# Reading a Binder Interface on Thymidylate Synthase

The target is a sequence annotated as thymidylate synthase, from Lentisphaerota, possibly one domain of it. The binder is a 90-residue minibinder.

Target: MELKAKTVIARSPDQESAYLDGEIVMMNVENGNYYNFNEVGTRIWELIEKNPLTIEEIAEKIFEEFEVTREVSLEDTIKFSKKIYEWGLIKVQ

Starting binder: SRLIVIEKAAEILKDFIEEFIEEEPEEEDYEEILEELEDALERLEEEVEELKEEEEEPFGARDPVGYIPVKFKNKKIGRKFIKAIRKASQ

Everything here is computed: a model predicts each structure, and its judgement of the interface stands in for binding, with nothing measured.

The target site combines strands, loops and helices. Its strands offer greasy and aromatic residues (Leu20, Val25, Tyr34, Tyr35, Phe37), with acidic Glu16, Asp21 and Glu23 close by in sequence. Its helices add Asp76, Phe80, Lys83 and Trp87. The binder meets this surface with its first helix, a short strand at residues 65 to 67, the loops on either side, and its third helix.

Each variant below is compared with the baseline, meaning the best design so far. The first baseline is the starting binder.

## The long loop, the chain start and the first helix

Q: Is the variant with arginine in place of Lys71 and asparagine in place of Phe72, both in the loop after the strand, a downgrade from the baseline?

A: Yes, a predicted downgrade, so the baseline stays. Arg71 keeps the side-chain hydrogen bond that Lys71 makes to the backbone of target Asn31. Phe72 rests against target Tyr34; Asn72 still does, and adds hydrogen bonds to Tyr34 and Gly32. A likely reason is that a small polar group replaces an aromatic one beside a tyrosine, though the two swaps are not separated.

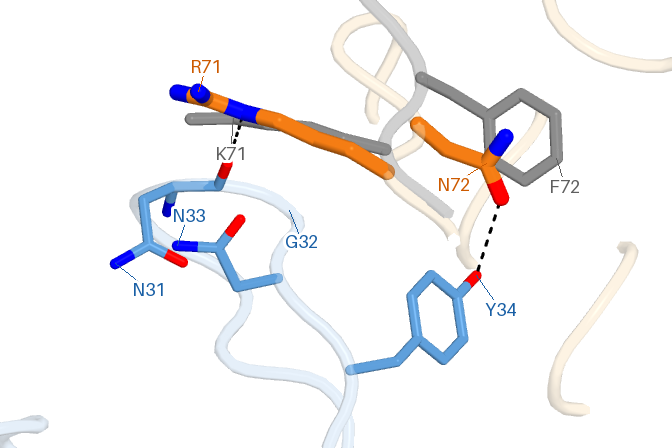
Arginine in place of Lys71 and asparagine in place of Phe72, near target Asn31, Gly32, Asn33 and Tyr34, with the old side chains gray, the new ones orange and the target's residues blue. Dashes in these pictures mark polar contacts in a single prediction; a bond that most other predictions lack is treated as absent in the text.

Q: After arginine replaces Ser1 at the chain start and glutamine replaces Pro64 in the loop before the strand, how well does the binder bind?

A: Probably less well than before, and the baseline is kept. Ser1 offers a backbone hydrogen bond to target Glu23; Arg1 instead forms a salt bridge with Asp21. Gln64 keeps Pro64's backbone pairing with Asn38 and its contact with Phe80, and gains contacts with Asn38 and Val40. The contacts look richer, so they do not explain the result.

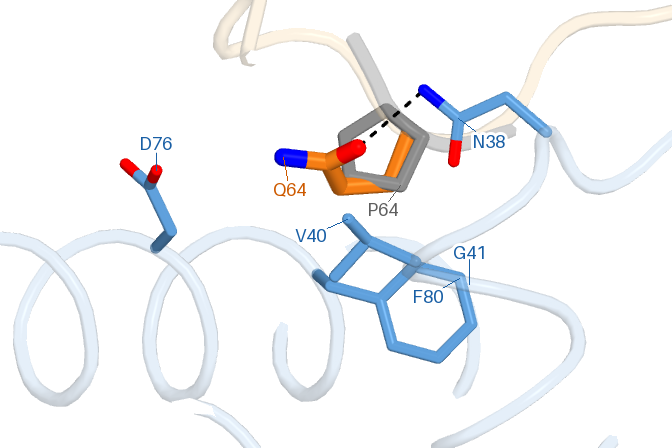
Glutamine in place of Pro64, near target Asn38, Val40, Gly41, Asp76 and Phe80.

Q: Predict the outcome of glycine in place of Ile4, in the first helix, and threonine in place of Ile68, in the loop after the strand.

A: Complex formation is predicted to be strongly disfavoured, and the baseline stands. Ile4 lies against target Asp21, and Gly4 hardly reaches it. Ile68 sits among Val25, Tyr34, Tyr35 and Asn36 and pairs with Tyr34 through the backbone; Thr68 loses the pairing and nearly all of the packing. The probable cause is lost greasy bulk, most visibly at 68, although both swaps shrink a side chain.

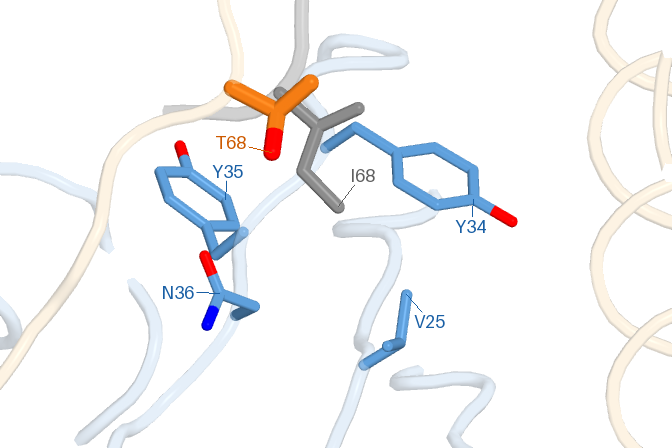
Threonine in place of Ile68, near target Val25, Tyr34, Tyr35 and Asn36.

## The two helices and the strand

Q: Should the variant with leucine in place of both Ile12, in the first helix, and Ile82, in the third, be considered a downgrade?

A: Yes, a downgrade by prediction; the baseline is unchanged. Ile12 touches target Leu20, and Leu12 mostly loses that contact. Ile82 lies against Glu16, Ser17, Val25 and Tyr34; Leu82 gives up Val25 for Ala18. Leucine matches isoleucine in size and greasiness, so side-chain shape may be what matters here.

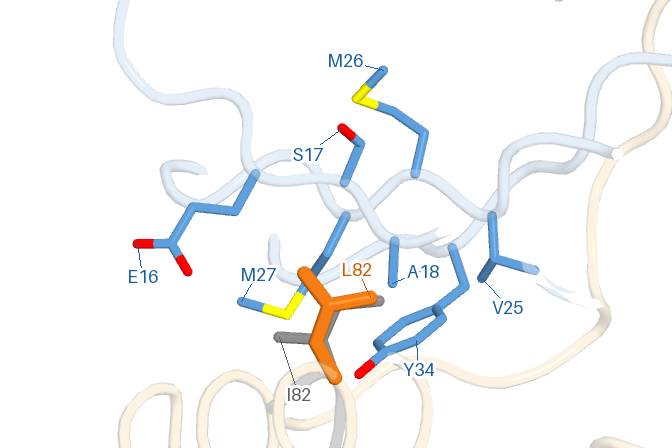
Leucine in place of Ile82, near target Glu16, Ser17, Ala18, Val25, Met26, Met27 and Tyr34.

Q: With isoleucine in place of Val65, in the strand, and histidine in place of Ile82, in the third helix, how well does the binder bind?

A: Probably less well than before, so neither swap is carried forward. Ile65 keeps Val65's contacts with target Phe37, Phe80, Lys83 and Trp87 and adds Tyr35. His82 gains hydrogen bonding to Tyr34 but leaves Glu16, Ser17 and Val25. Trading a greasy side chain for a polar one at 82 is the likelier cost, though the pair is untested separately.

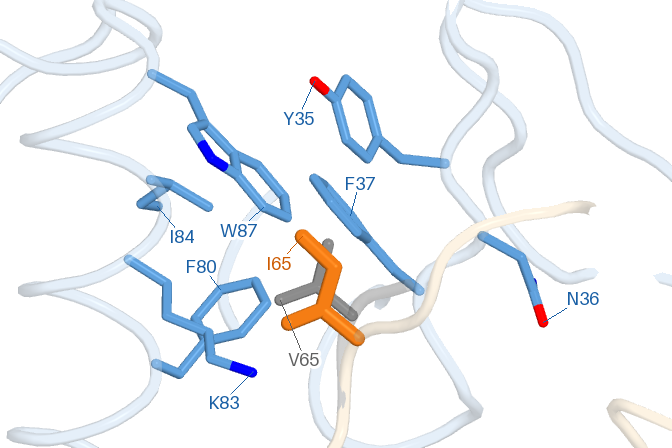
Isoleucine in place of Val65, near target Tyr35, Asn36, Phe37, Phe80, Lys83, Ile84 and Trp87.

Q: Predict the outcome of methionine in place of Tyr67, in the strand, and phenylalanine in place of Ile68, just after it.

A: Complex formation is predicted to be favoured, and this variant becomes the baseline. Tyr67 hydrogen-bonds target Asn33 and rests against Asn33 and Tyr35. Met67 drops the hydrogen bond, keeps both neighbours and reaches Trp87. Phe68 holds the same contacts as Ile68, including the backbone pairing with Tyr34. A greasy side chain between Tyr35 and Trp87 may help, but the credit cannot be divided.

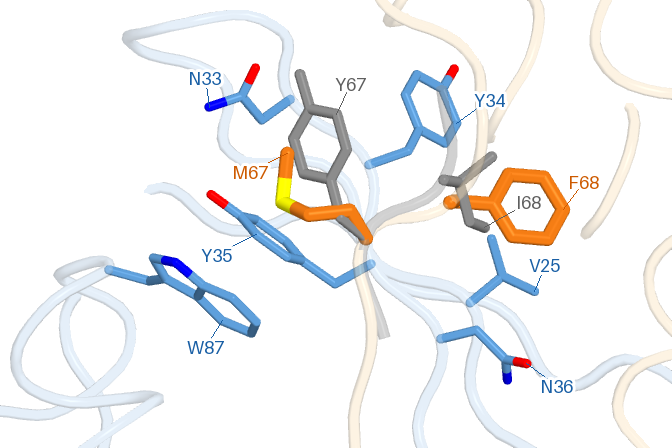
Methionine in place of Tyr67 and phenylalanine in place of Ile68, near target Val25, Asn33, Tyr34, Tyr35, Asn36 and Trp87.

## The first helix, the long loop and the third helix

Q: Is the variant with lysine in place of Ile4, in the first helix, and histidine in place of Val70, in the long loop, a downgrade from the new baseline?

A: Yes, a predicted downgrade, and the baseline holds. Lys4 still touches target Asp21, but no salt bridge appears. Val70 lies against Tyr34, while His70 has little contact with it, and neighbouring Phe68 loses Tyr35. Weaker greasy packing around the tyrosines is a plausible reason.

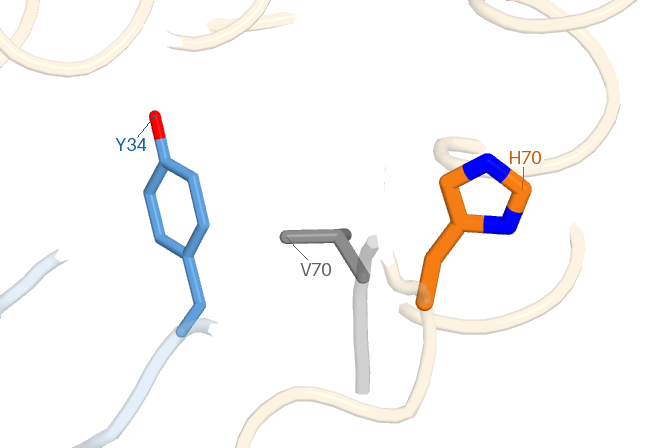
Histidine in place of Val70, near target Tyr34.

Q: After asparagine replaces Phe68 and tyrosine replaces Lys71, both in the long loop, how well does the binder bind?

A: Probably far less well than before; the baseline remains. Phe68 fills the space among target Val25, Tyr34, Tyr35 and Asn36, and Lys71 hydrogen-bonds Asn33. In the variant, the model cannot place either new residue reliably, so its contacts cannot be read. Putting a polar side chain in the greasy site at 68 probably contributes.

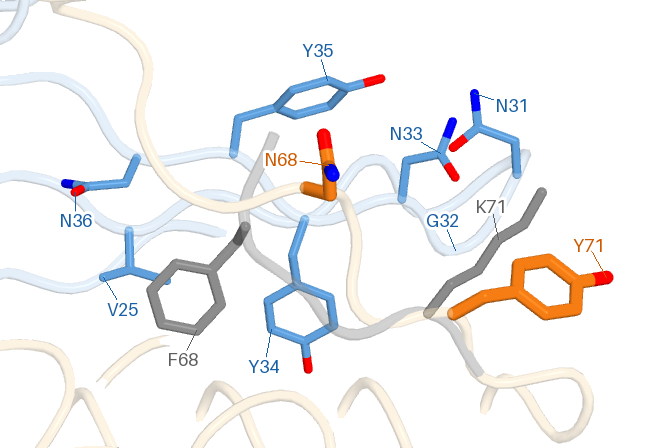
Asparagine in place of Phe68 and tyrosine in place of Lys71, laid onto the earlier design's pose near target Val25, Asn31, Gly32, Asn33, Tyr34, Tyr35 and Asn36.

Q: Predict the outcome of methionine in place of Lys8, in the first helix, and isoleucine in place of Gly78, in the third.

A: Complex formation is predicted to be disfavoured, so the baseline is retained. Lys8 forms a salt bridge with target Asp21 and lies against Leu20; Met8 keeps only Leu20. Ile78 retains Gly78's backbone hydrogen bond to Tyr34 and adds contacts with Met27 and Gly32. The lost charge pair is the clearest candidate, but added bulk at 78 could also matter.

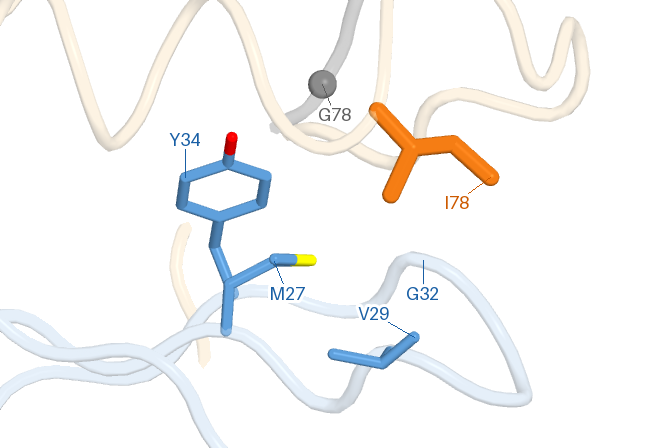
Isoleucine in place of Gly78, near target Met27, Val29, Gly32 and Tyr34.

## The loops around the strand

Q: Would the variant with methionine in place of Pro64, before the strand, and isoleucine in place of Phe68, after it, be a downgrade?

A: No, a predicted upgrade, and it becomes the baseline. Pro64 pairs with target Asn38 through the backbone and touches Phe80. Met64 keeps both and extends to Asn38's side, Val40 and Asp76. Ile68, restoring the starting residue, keeps all of Phe68's contacts. The wider reach of Met64 is a reasonable explanation, though the swaps came together.

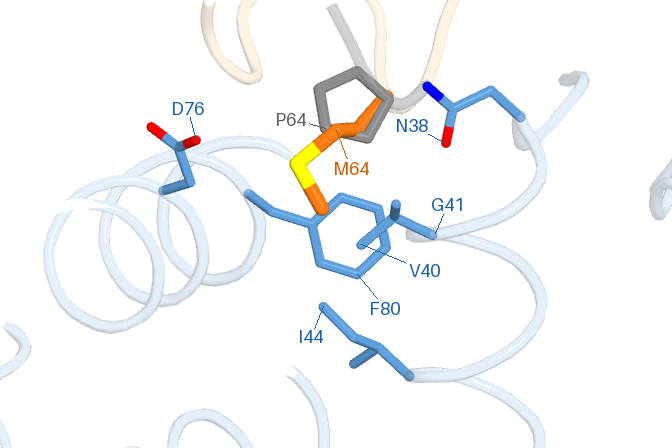
Methionine in place of Pro64, near target Asn38, Val40, Gly41, Ile44, Asp76 and Phe80.

Q: With methionine in place of Phe59, in the loop before the strand, and isoleucine in place of Met67, in the strand itself, how well does the binder bind?

A: Probably about as well as before, so the baseline does not change. Phe59 touches target Val72, and Met59 has no lasting contact. Ile67 keeps Met67's place against Tyr35 and Trp87. One greasy residue for another at 67 may matter little, but opposing effects could also cancel.

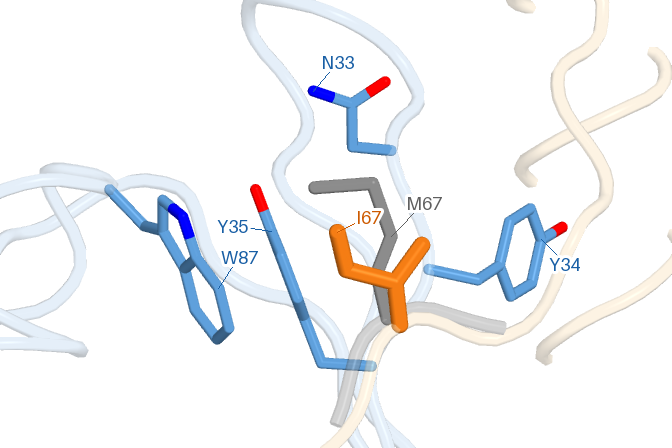
Isoleucine in place of Met67, near target Asn33, Tyr34, Tyr35 and Trp87.

## The chain start, the strand and the helices

Q: Predict the outcome of methionine in place of Arg2, at the start of the first helix, and isoleucine in place of Phe72, in the long loop.

A: Complex formation is predicted to be strongly disfavoured, and the baseline stays. Arg2 hydrogen-bonds target Asn36; Met2 only rests against it. Ile72 still touches Tyr34, as Phe72 does, but without an aromatic ring. Nearby Ile82 also loses Met27 and Tyr34. Losing a polar partner for Asn36 and a ring beside Tyr34 may both count.

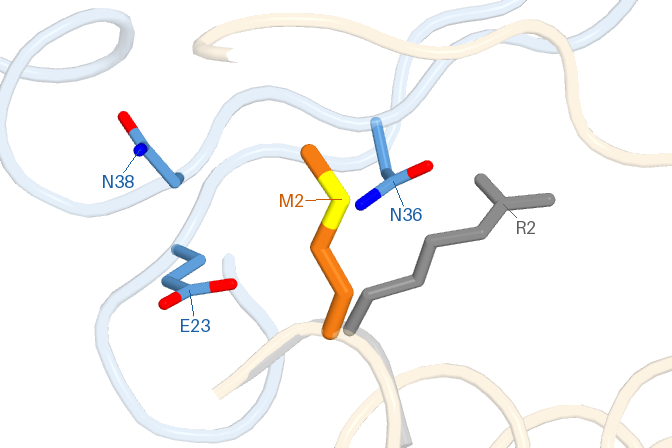
Methionine in place of Arg2, near target Glu23, Asn36 and Asn38.

Q: Is the variant with tyrosine in place of both Ile4, in the first helix, and Gly66, in the strand, a downgrade from the baseline?

A: Yes, a downgrade by prediction; the baseline is kept. Tyr4 still meets target Asp21. Tyr66 keeps Gly66's backbone pairing with Asn36 and adds a hydrogen bond and packing there. Meanwhile Arg2 loses its bond to Asn36, Lys8 its salt bridge with Asp21, and Ile12 its contact with Leu20. The added bulk may disturb the first helix's fit.

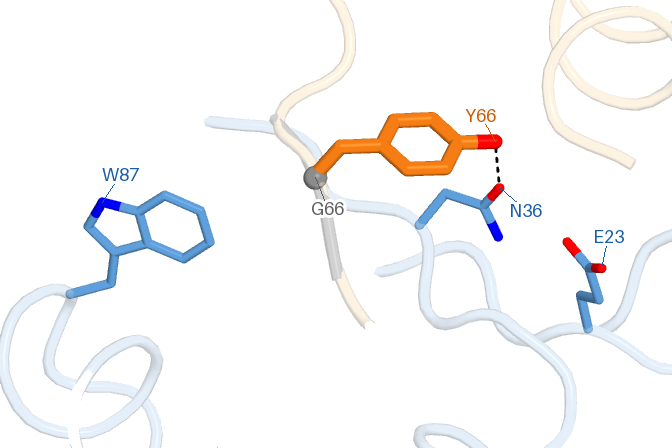
Tyrosine in place of Gly66, near target Glu23, Asn36 and Trp87.

Q: After isoleucine replaces Phe72, in the long loop, and glutamate replaces Phe81, in the third helix, how well does the binder bind?

A: Probably far less well than before, so the baseline stands. Both phenylalanines lie against target Tyr34. Ile72 keeps that contact and gains backbone pairing with Gly32; Glu81 also stays, with a hydrogen bond to Tyr34. Replacing two aromatic rings, one with a charged group, is the probable cost.

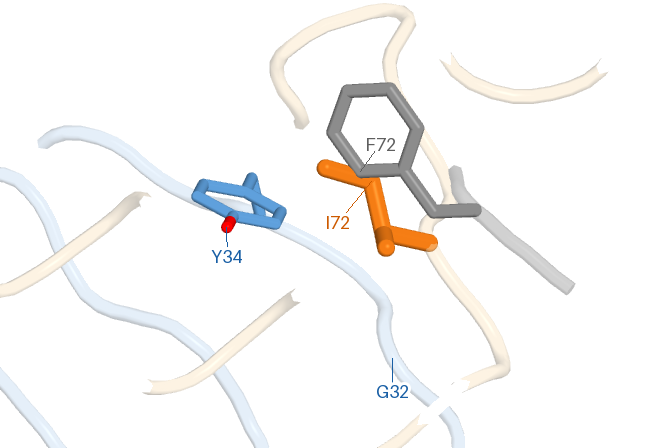
Isoleucine in place of Phe72, near target Gly32 and Tyr34.

Q: Predict the outcome of serine in place of Arg79 and leucine in place of Phe81, both in the third helix.

A: Complex formation is predicted to be disfavoured, leaving the baseline as it is. Arg79 forms a salt bridge with target Glu16 and rests against Val29; Ser79 loses both. Leu81 makes only slight contact with Tyr34, where Phe81 packs firmly. Lost charge and lost aromatic packing are both plausible causes.

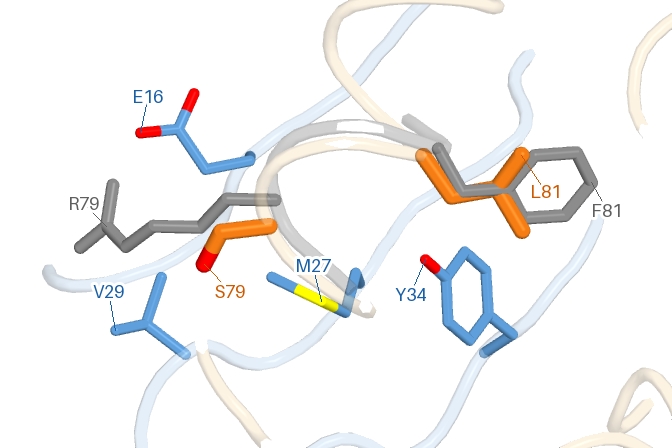
Serine in place of Arg79 and leucine in place of Phe81, near target Glu16, Met27, Val29 and Tyr34.

Q: Should the variant with histidine in place of Met64, in the loop before the strand, and phenylalanine in place of Gly66, in the strand, be considered a downgrade?

A: No, essentially a lateral move by prediction, and the baseline is retained. His64 keeps every contact of Met64 and adds hydrogen bonds to target Asn38 and Asp76. Phe66 keeps the backbone pairing with Asn36. Against this, Arg2 loses its bond to Asn36 and Arg79 its salt bridge with Glu16, so gains and losses may balance.

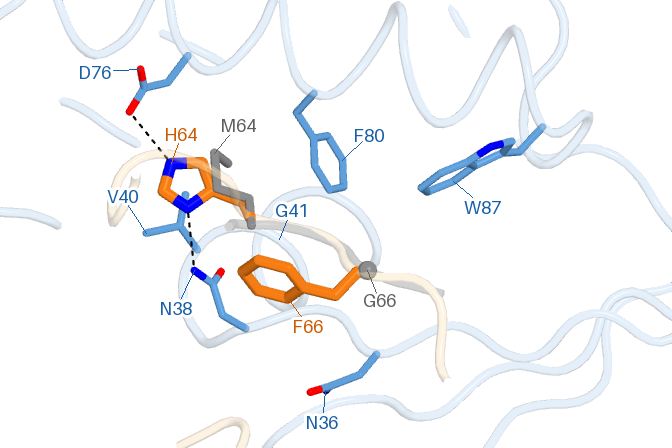
Histidine in place of Met64 and phenylalanine in place of Gly66, near target Asn36, Asn38, Val40, Gly41, Asp76, Phe80 and Trp87.

## The whole interface

The best design overall is the last baseline. It differs from the starting binder at two positions, Met64 and Met67, and is predicted to bind far better.

Final binder: SRLIVIEKAAEILKDFIEEFIEEEPEEEDYEEILEELEDALERLEEEVEELKEEEEEPFGARDMVGMIPVKFKNKKIGRKFIKAIRKASQ

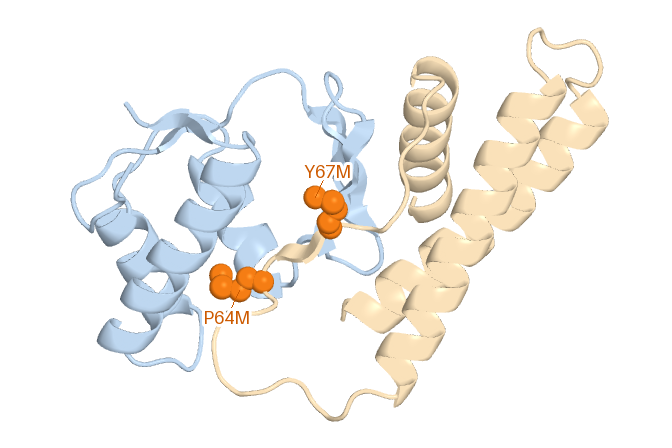
The whole final complex, with the target pale blue, the binder pale orange and the side chains that differ from the start shown as orange spheres.

## What this target wants from a binder

The predictions favor a greasy centre with charged and polar contacts around it. Position 68 gives the most consistent lesson: isoleucine and phenylalanine both appear in favoured designs, while threonine and asparagine appear in strongly disfavoured ones. It needs a sizeable greasy side chain among Val25, Tyr34 and Tyr35. At 67, methionine and isoleucine both suit Tyr35 and Trp87. At 64, methionine reaches Val40, Asp76 and Phe80, and histidine seems to serve about as well.

Around Tyr34, keep phenylalanine at 72 and 81, since every variant that replaces either is predicted to be worse. Keep isoleucine at 82 too, as neither leucine nor histidine helps. Toward the acidic residues, the contacts support Lys8 facing Asp21 and Arg79 facing Glu16, while Arg2 suits Asn36.

What to avoid, then, is polar or shrunken side chains in the greasy centre, loss of the basic residues at its edge, and extra bulk without a clear gain. Most swaps were tried in pairs, so the lessons for single positions remain tentative.